# Designing a nanobody against an IS110 family transposase

This site on an IS110 family transposase from *Snodgrassella communis* mixes greasy and acidic surfaces. A helix and a neighboring strand expose hydrophobic side chains among carboxylates, so a binder must cover the former without stranding the latter away from water or polar partners. The structures and binding effects described here are all predicted by computation, and none is an experimental finding.

Target sequence: MTYVGIDVSKKTLDCCVLDADNEVYLKVQNSQGGYDELMSLLVLYDDVHVCLEATGSYWQSLVEFLAANDVRVSVENPAKIHYFAKASMLRMKSDKRDALLIADYCKAMVKRPRLLLWH

Starting nanobody: QVQLQESGGGSVQPGGSLTLSCAASGYTDSIKSMGWFRQAPGKENEGVAAIIFKSGLTTYADSVKGRFTISRDNAKDTVYLRMNSLKPEDTAIYYCASVVKDRSGGRFRNYWGQGTQVTVSS

Co-folded model of the target and the binder:
């Protein structure tokens, strides 16, 4: 299972792919062209679960696109991700919500609701 | 349908260099990206590097940044992985992968090569 955290902004998507022990970062536009670029990376991975937080309204087009392409996506409550950051704290520093924090939350806390991608 | 053929694998000493290549054939106009994955004995398959054809955007695993470079030959739908400063932990079977978008259905699909062995040992 490859977990992907996406920090959604008005104009951009900041993405972190957790693949085995590696972090892979990608930044694309929050637009159809950017969604296509994102998919062309994500489909390289066999088993993808995307997470993002429900902040504002800029995430809705992305979620519609991902669902239309049969990508498992979870839209999580920002408060749950915030509490995860505090509970995981060790003093670590990850003191702001970013794509890595969202990916770590996804890997640790989000239960798979169904089977793998539509392969 | 897309077929992928890897080449360039072999054995080198630590600190050595190799360049892998992956040639795509078939319906190559539909290719949106290509990348390299690797699997070492007893380990999970992991992504190494990828390139998105439209934008030229490249990605790398943290473990290979600064040592490996992915590039594309614009004329032949061929990608290369130039591997420098090789370490014993880079020993693995290296697989080329591609992503296409099916024009008729708009669906994304991936295709894989058969792999090429890279061995780094003293």

Numbering is sequential along each chain, with no antibody scheme applied. Initially, the nanobody's CDR3 lies along the target helix from Asp36 to Leu44, CDR2 reaches the target's Val24, Leu26 and Glu37, and the framework meets its Asp19, Asn22, Glu23, Leu44 and Tyr45. Each design makes one or more swaps in the incumbent, the best nanobody so far, and is compared with it.

## 1. K54S/S98I

The binder's Lys54, in CDR2, has no lasting target contact, while Ser98, in CDR3, grazes the target's Leu44. Together the swaps are predicted to be helpful, and this design becomes the incumbent. Ser54 brushes the target's Glu37, Ile98 still only grazes Leu44, and the binder's Val99 loses contact with the target's Ser40. These small changes do not explain the gain.

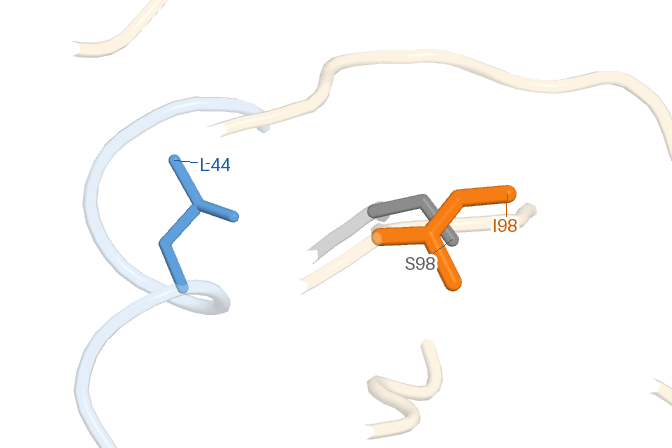
S98I beside the target's Leu44, with the old side chain gray, the new one orange and target residues blue. These views use one predicted model apiece and draw its polar contacts as dashes; the text goes by what most predictions agree on, which may be fewer bonds.

## 2. S33D/T59I/R109F

In CDR1, Ser33 rests against the target's Ser40 and hydrogen-bonds to its backbone. Thr59 in CDR2 contacts the target's Val24, and Arg109 in CDR3 skims Val43. The predicted loss is large, and the variant cannot be placed reliably. Aspartate may be unable to replace the serine's hydrogen bond so near an acidic helix, but any of the swaps could be responsible.

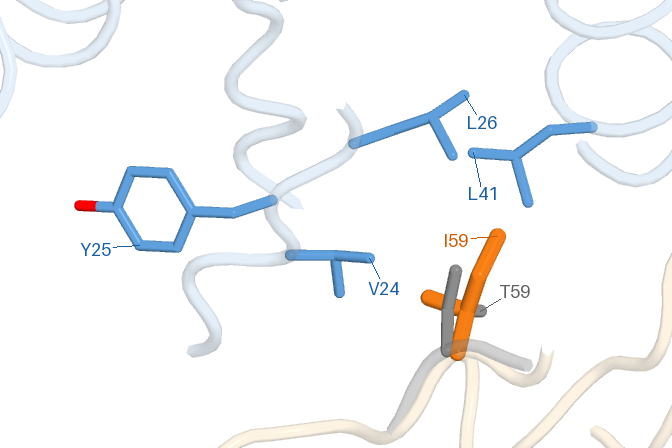
T59I overlaid on the earlier pose, near the target's Val24, Tyr25, Leu26 and Leu41.

## 3. A97E/I98Y

Ala97 and Ile98, at the start of CDR3, both touch the target's Leu44 lightly. Replacing them is predicted to be very damaging. Glu97 presses against Leu44, Tyr98 finds no steady partner, and the framework loses hydrogen bonds to the target's Asp19 and Asn22, along with its Tyr45 contact. Burying a carboxylate against leucine is a plausible cost, although the tyrosine may contribute.

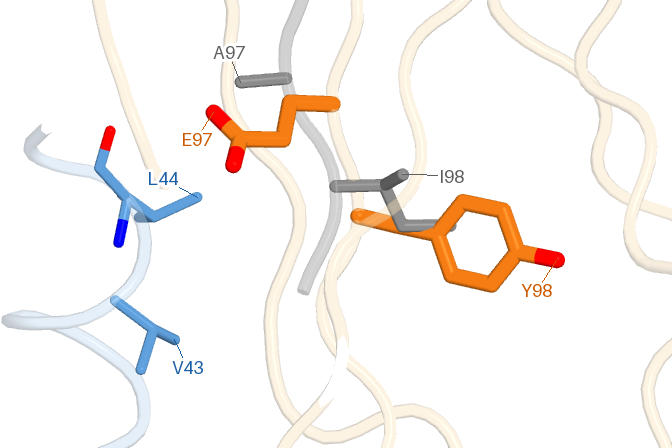
A97E/I98Y beside the target's Val43 and Leu44.

## 4. G35T

Gly35, at the end of CDR1, only grazes the target's Leu44. Threonine here is predicted to weaken binding, so the incumbent stays. Thr35 and Ala97 now lie against Leu44, and new hydrogen bonds reach the target's Asn22 and Glu37. However, the binder's Ser33 and Ala61 lose packing contacts, and Arg107 loses its salt bridge to the target's Asp70. The branched side chain probably takes up room that the helix needs to seat properly.

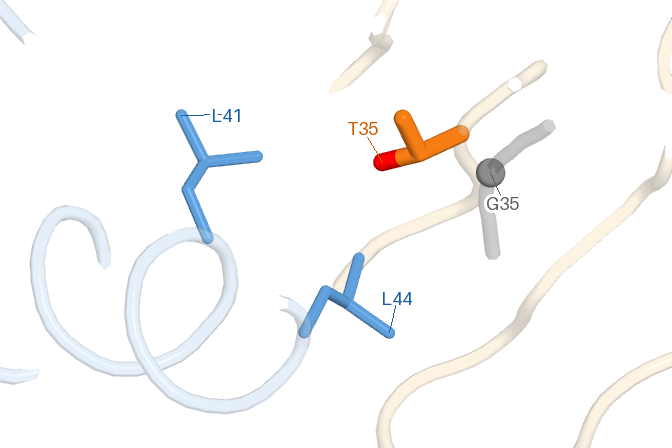
G35T with the target's Leu41 and Leu44.

## 5. R109V/N110E

In CDR3, Arg109 skims the target's Val43, while Asn110 leans on that residue and hydrogen-bonds to its backbone. This design ranks far worse, with no dependable binding geometry. Glutamate cannot donate a hydrogen bond as the amide can, and it may be repelled by the target's nearby Asp46. Removing the arginine also makes the loop less complementary to an acidic surface.

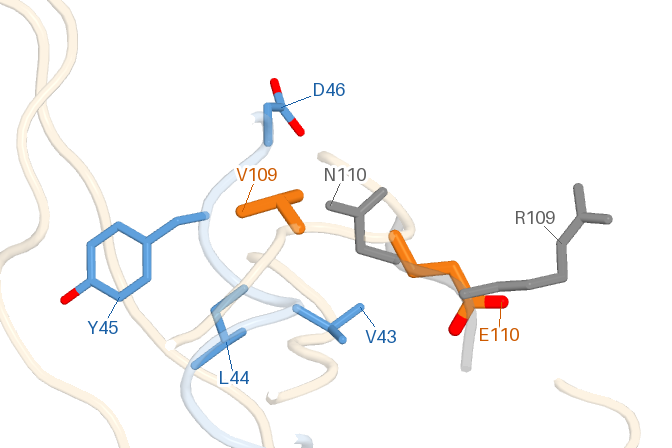
R109V/N110E overlaid on the earlier pose, beside the target's Val43, Leu44, Tyr45 and Asp46.

## 6. K32R/G35R

Both CDR1 residues make only glancing contact, Lys32 with the target's Ser40 and Gly35 with Leu44. The pair is predicted to be severely harmful, and no trustworthy complex emerges. Arg35 is the likelier cause, since it puts bulk and charge beside a leucine where even threonine is unfavorable.

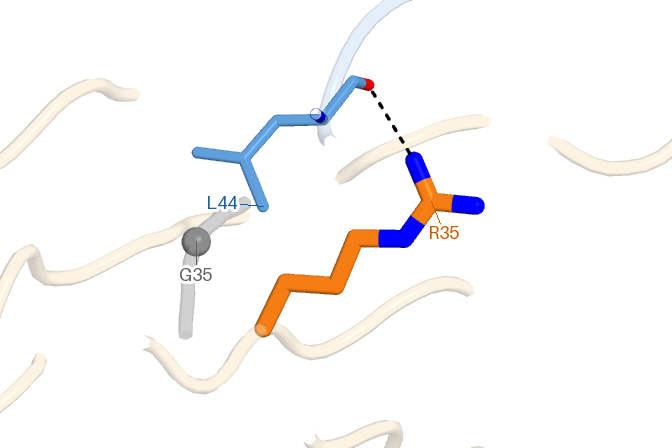
G35R beside the target's Leu44.

## 7. I52M/T59R

In CDR2, Ile52 lies against the target's Glu37 and Thr59 against Val24. The swaps bring a large predicted loss. The nanobody shifts, with Met52 touching the target's Glu37, Ser40, Leu41 and Leu44, and Arg59 reaching Leu44 and Tyr45 and forming a salt bridge with Asp46. Meanwhile, the binder's Phe37 leaves Leu44 and Tyr45, and Ser33 loses its packing against the target's Ser40. The new contacts apparently fail to repay the loss of the original fit.

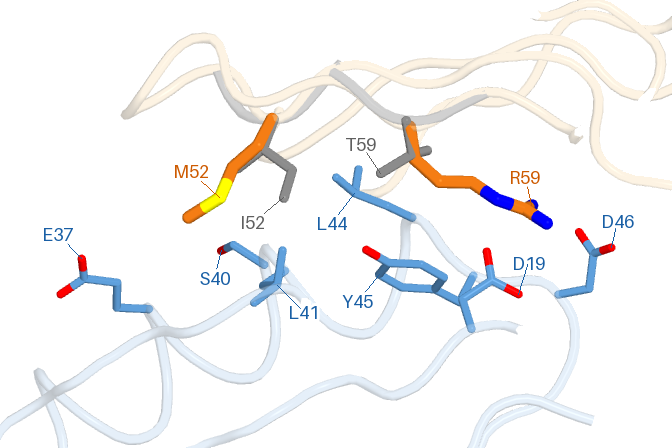
I52M/T59R with the old binder overlaid on the new pose, among target residues including Glu37, Leu44, Tyr45 and Asp46.

## 8. K32L/N110W

These swaps replace Lys32, which brushes the target's Ser40, and Asn110, which hydrogen-bonds to the Val43 backbone. Binding is predicted to weaken sharply, and the model settles on no credible arrangement. A rigid indole may fit poorly at the helix end, and leucine removes a positive charge near an acidic surface. The two effects cannot be separated.

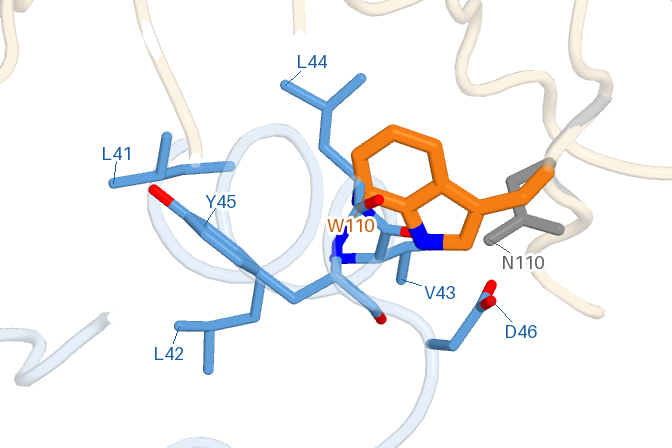
N110W overlaid on the earlier pose, beside the target's residues Leu41 through Asp46.

## 9. N110R

Asn110, whose partner is the target's Val43, now changes alone. Arginine is predicted to be advantageous and is carried forward. It hydrogen-bonds to the backbones of the target's Val43, Leu44 and Tyr45, lies along Val43 and Leu44, and forms a salt bridge with Asp46. Elsewhere, the binder's Lys32 gains a salt bridge to the target's Asp36, while Arg107 loses its link to Asp70. A helix's C-terminal end exposes carbonyl oxygens, which likely suit a flexible, positively charged hydrogen-bond donor.

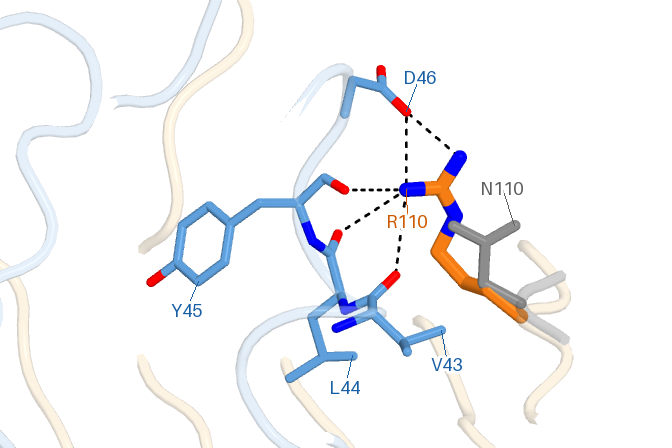
N110R with the target's Val43, Leu44, Tyr45 and Asp46.

## 10. L57I/D102S/F108W

Leu57 in CDR2 contacts the target's Leu26. In CDR3, Asp102 has no steady partner, and Phe108 covers the target's Met39 and Val43. The result is a predicted gain, making this the new incumbent. Ile57 keeps the Leu26 contact and Ser102 remains unengaged, while Trp108 extends its coverage to the target's Asp36 and Ser40 and hydrogen-bonds to Asn69. A broader ring with a polar group plausibly suits this mixed surface, though no swap is tested alone.

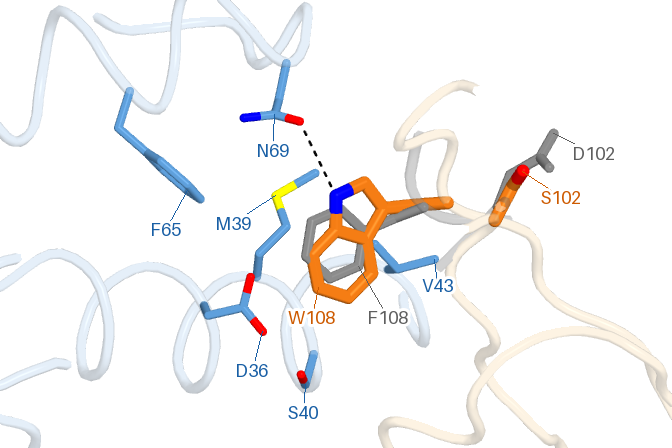
F108W/D102S, with the target's Asp36, Met39, Ser40, Val43, Phe65 and Asn69.

## 11. K32N/T59A/V99I

In the incumbent, Lys32 pairs with the target's Asp36, Thr59 nestles against Val24, Leu26 and Leu41, and Val99 in CDR3 meets Val43 and Leu44. This combination is predicted to be highly damaging. Ile99 keeps the same partners, but Ala59 scarcely reaches its hydrophobic patch, and neither Asn32 nor the binder's Lys101 pairs with Asp36. Contacts with the target's Leu26 and Glu23 also lapse at the binder's Ile52 and Asp62. Lost charge pairing and looser packing probably both contribute.

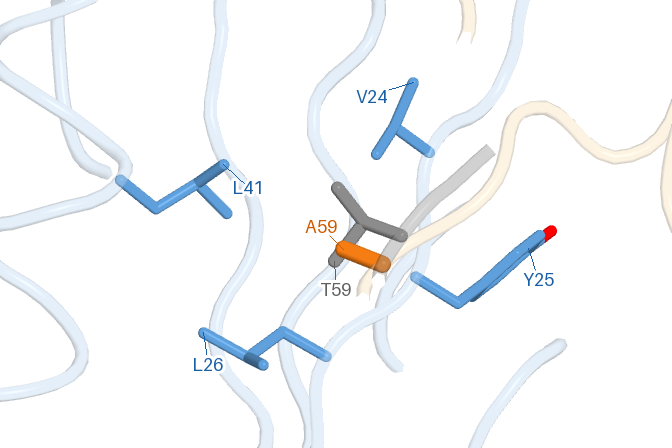
T59A with the target's Val24, Tyr25, Leu26 and Leu41.

## 12. D29S

Asp29, in CDR1, makes no persistent contact with the target. The swap is predicted to be harmless but brings no clear gain, and is not kept. Serine is equally unengaged, suggesting that charge this far from the interface matters little.

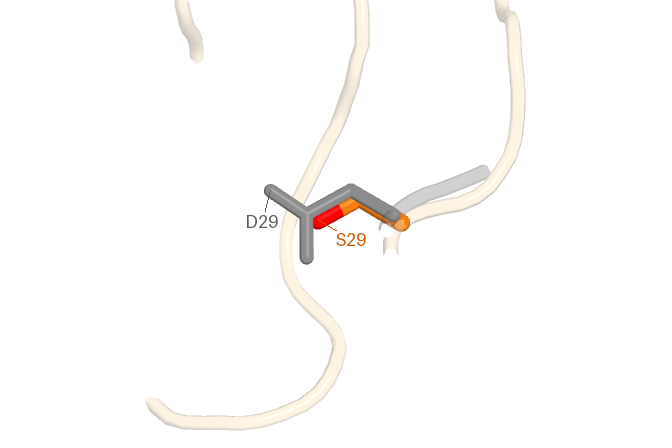
D29S, with no target residue close enough to be drawn.

## 13. W108Y

The binder's Trp108 spans the target's Asp36, Met39, Ser40 and Val43 and hydrogen-bonds to Asn69. Tyrosine is predicted to be tolerated, ranking about level with the incumbent, which stays. It still covers Met39 and Val43, touches Asn69 and hydrogen-bonds to Asp36 instead. Either polar aromatic appears able to serve this patch.

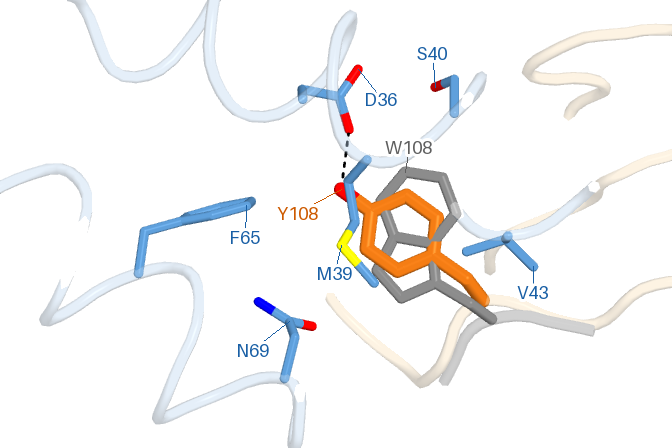
W108Y among the target's Asp36, Met39, Ser40, Val43, Phe65 and Asn69.

## 14. K32R/S102D/W108Y

Here the swaps replace Lys32, paired with the target's Asp36, the unengaged Ser102, and Trp108 on the helix face. Predicted binding is essentially unchanged, and the incumbent is retained. Arg32 preserves the salt bridge, Asp102 finds no partner, and Tyr108 behaves as before. Position 32 thus seems to accept either cation, which strengthens the suspicion against Arg35 in design 6. Position 102 appears to matter little.

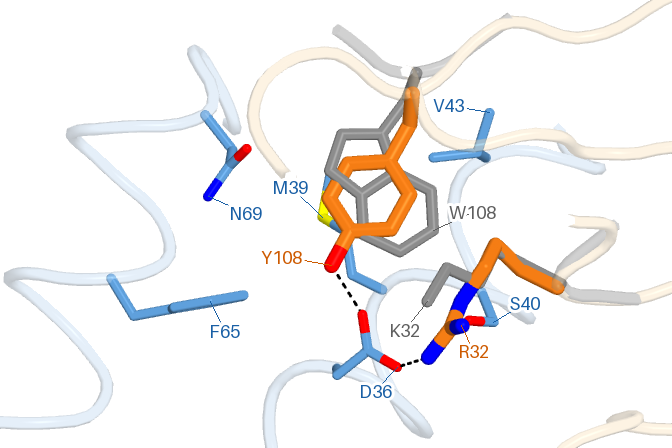
K32R/W108Y, with the target's Asp36, Met39, Ser40, Val43, Phe65 and Asn69.

## 15. W108R/R110G

Trp108 covers the target's Met39 and Val43, while Arg110 engages the helix end and Asp46. Changing both ranks far worse, leaving no reliably modeled complex. The likely reason is that CDR3 gives up its aromatic cover and its backbone hydrogen bonds at once.

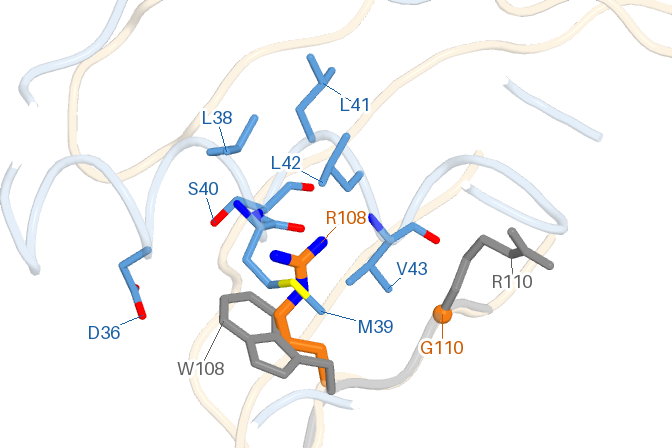
W108R/R110G overlaid on the earlier pose, beside target residues including Asp36, Met39, Ser40 and Val43.

## What this site asks of a binder

Design 10 is the best overall, carrying K54S/L57I/S98I/D102S/F108W/N110R. It ranks far better than the starting nanobody, and its interface is predicted with confidence.

Final nanobody: QVQLQESGGGSVQPGGSLTLSCAASGYTDSIKSMGWFRQAPGKENEGVAAIIFSSGITTYADSVKGRFTISRDNAKDTVYLRMNSLKPEDTAIYYCAIVVKSRSGGRWRRYWGQGTQVTVSS

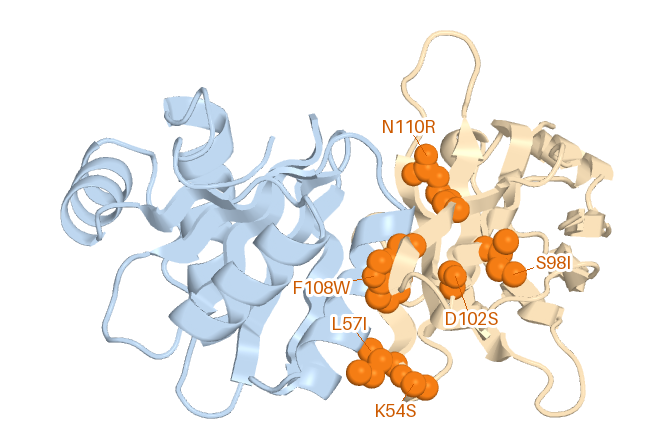
The final complex, with the target pale blue, the binder pale orange and side chains that differ from the start as orange spheres.

The predictions favor a binder that covers the helix's hydrophobic face and supplies positive charge at both ends. Arg110, the only individually demonstrated gain in the model, meets the target's exposed backbone and Asp46. Lysine or arginine at binder position 32 joins Lys101 in pairing with the target's Asp36. Between them, tryptophan or tyrosine at 108 covers the target's Met39 and Val43.

The favored designs also keep compact side chains at Ile52, Ile57 and Thr59 against the target's Leu26, Val99 and Phe37 against Leu44, and Ser33 against Ser40. Framework hydrogen bonds reach the target's Asp19, Asn22 and Glu23. Binder positions 29 and 102 appear permissive.

The predictions argue against enlarging the binder's Gly35. With less certainty, because these swaps come in groups, they also disfavor acids at 33, 97 or 110, tryptophan or glycine at 110, arginine at 108, loss of the charge at 32, and replacement of Thr59. Added contacts alone are a poor guide when they displace the existing fit.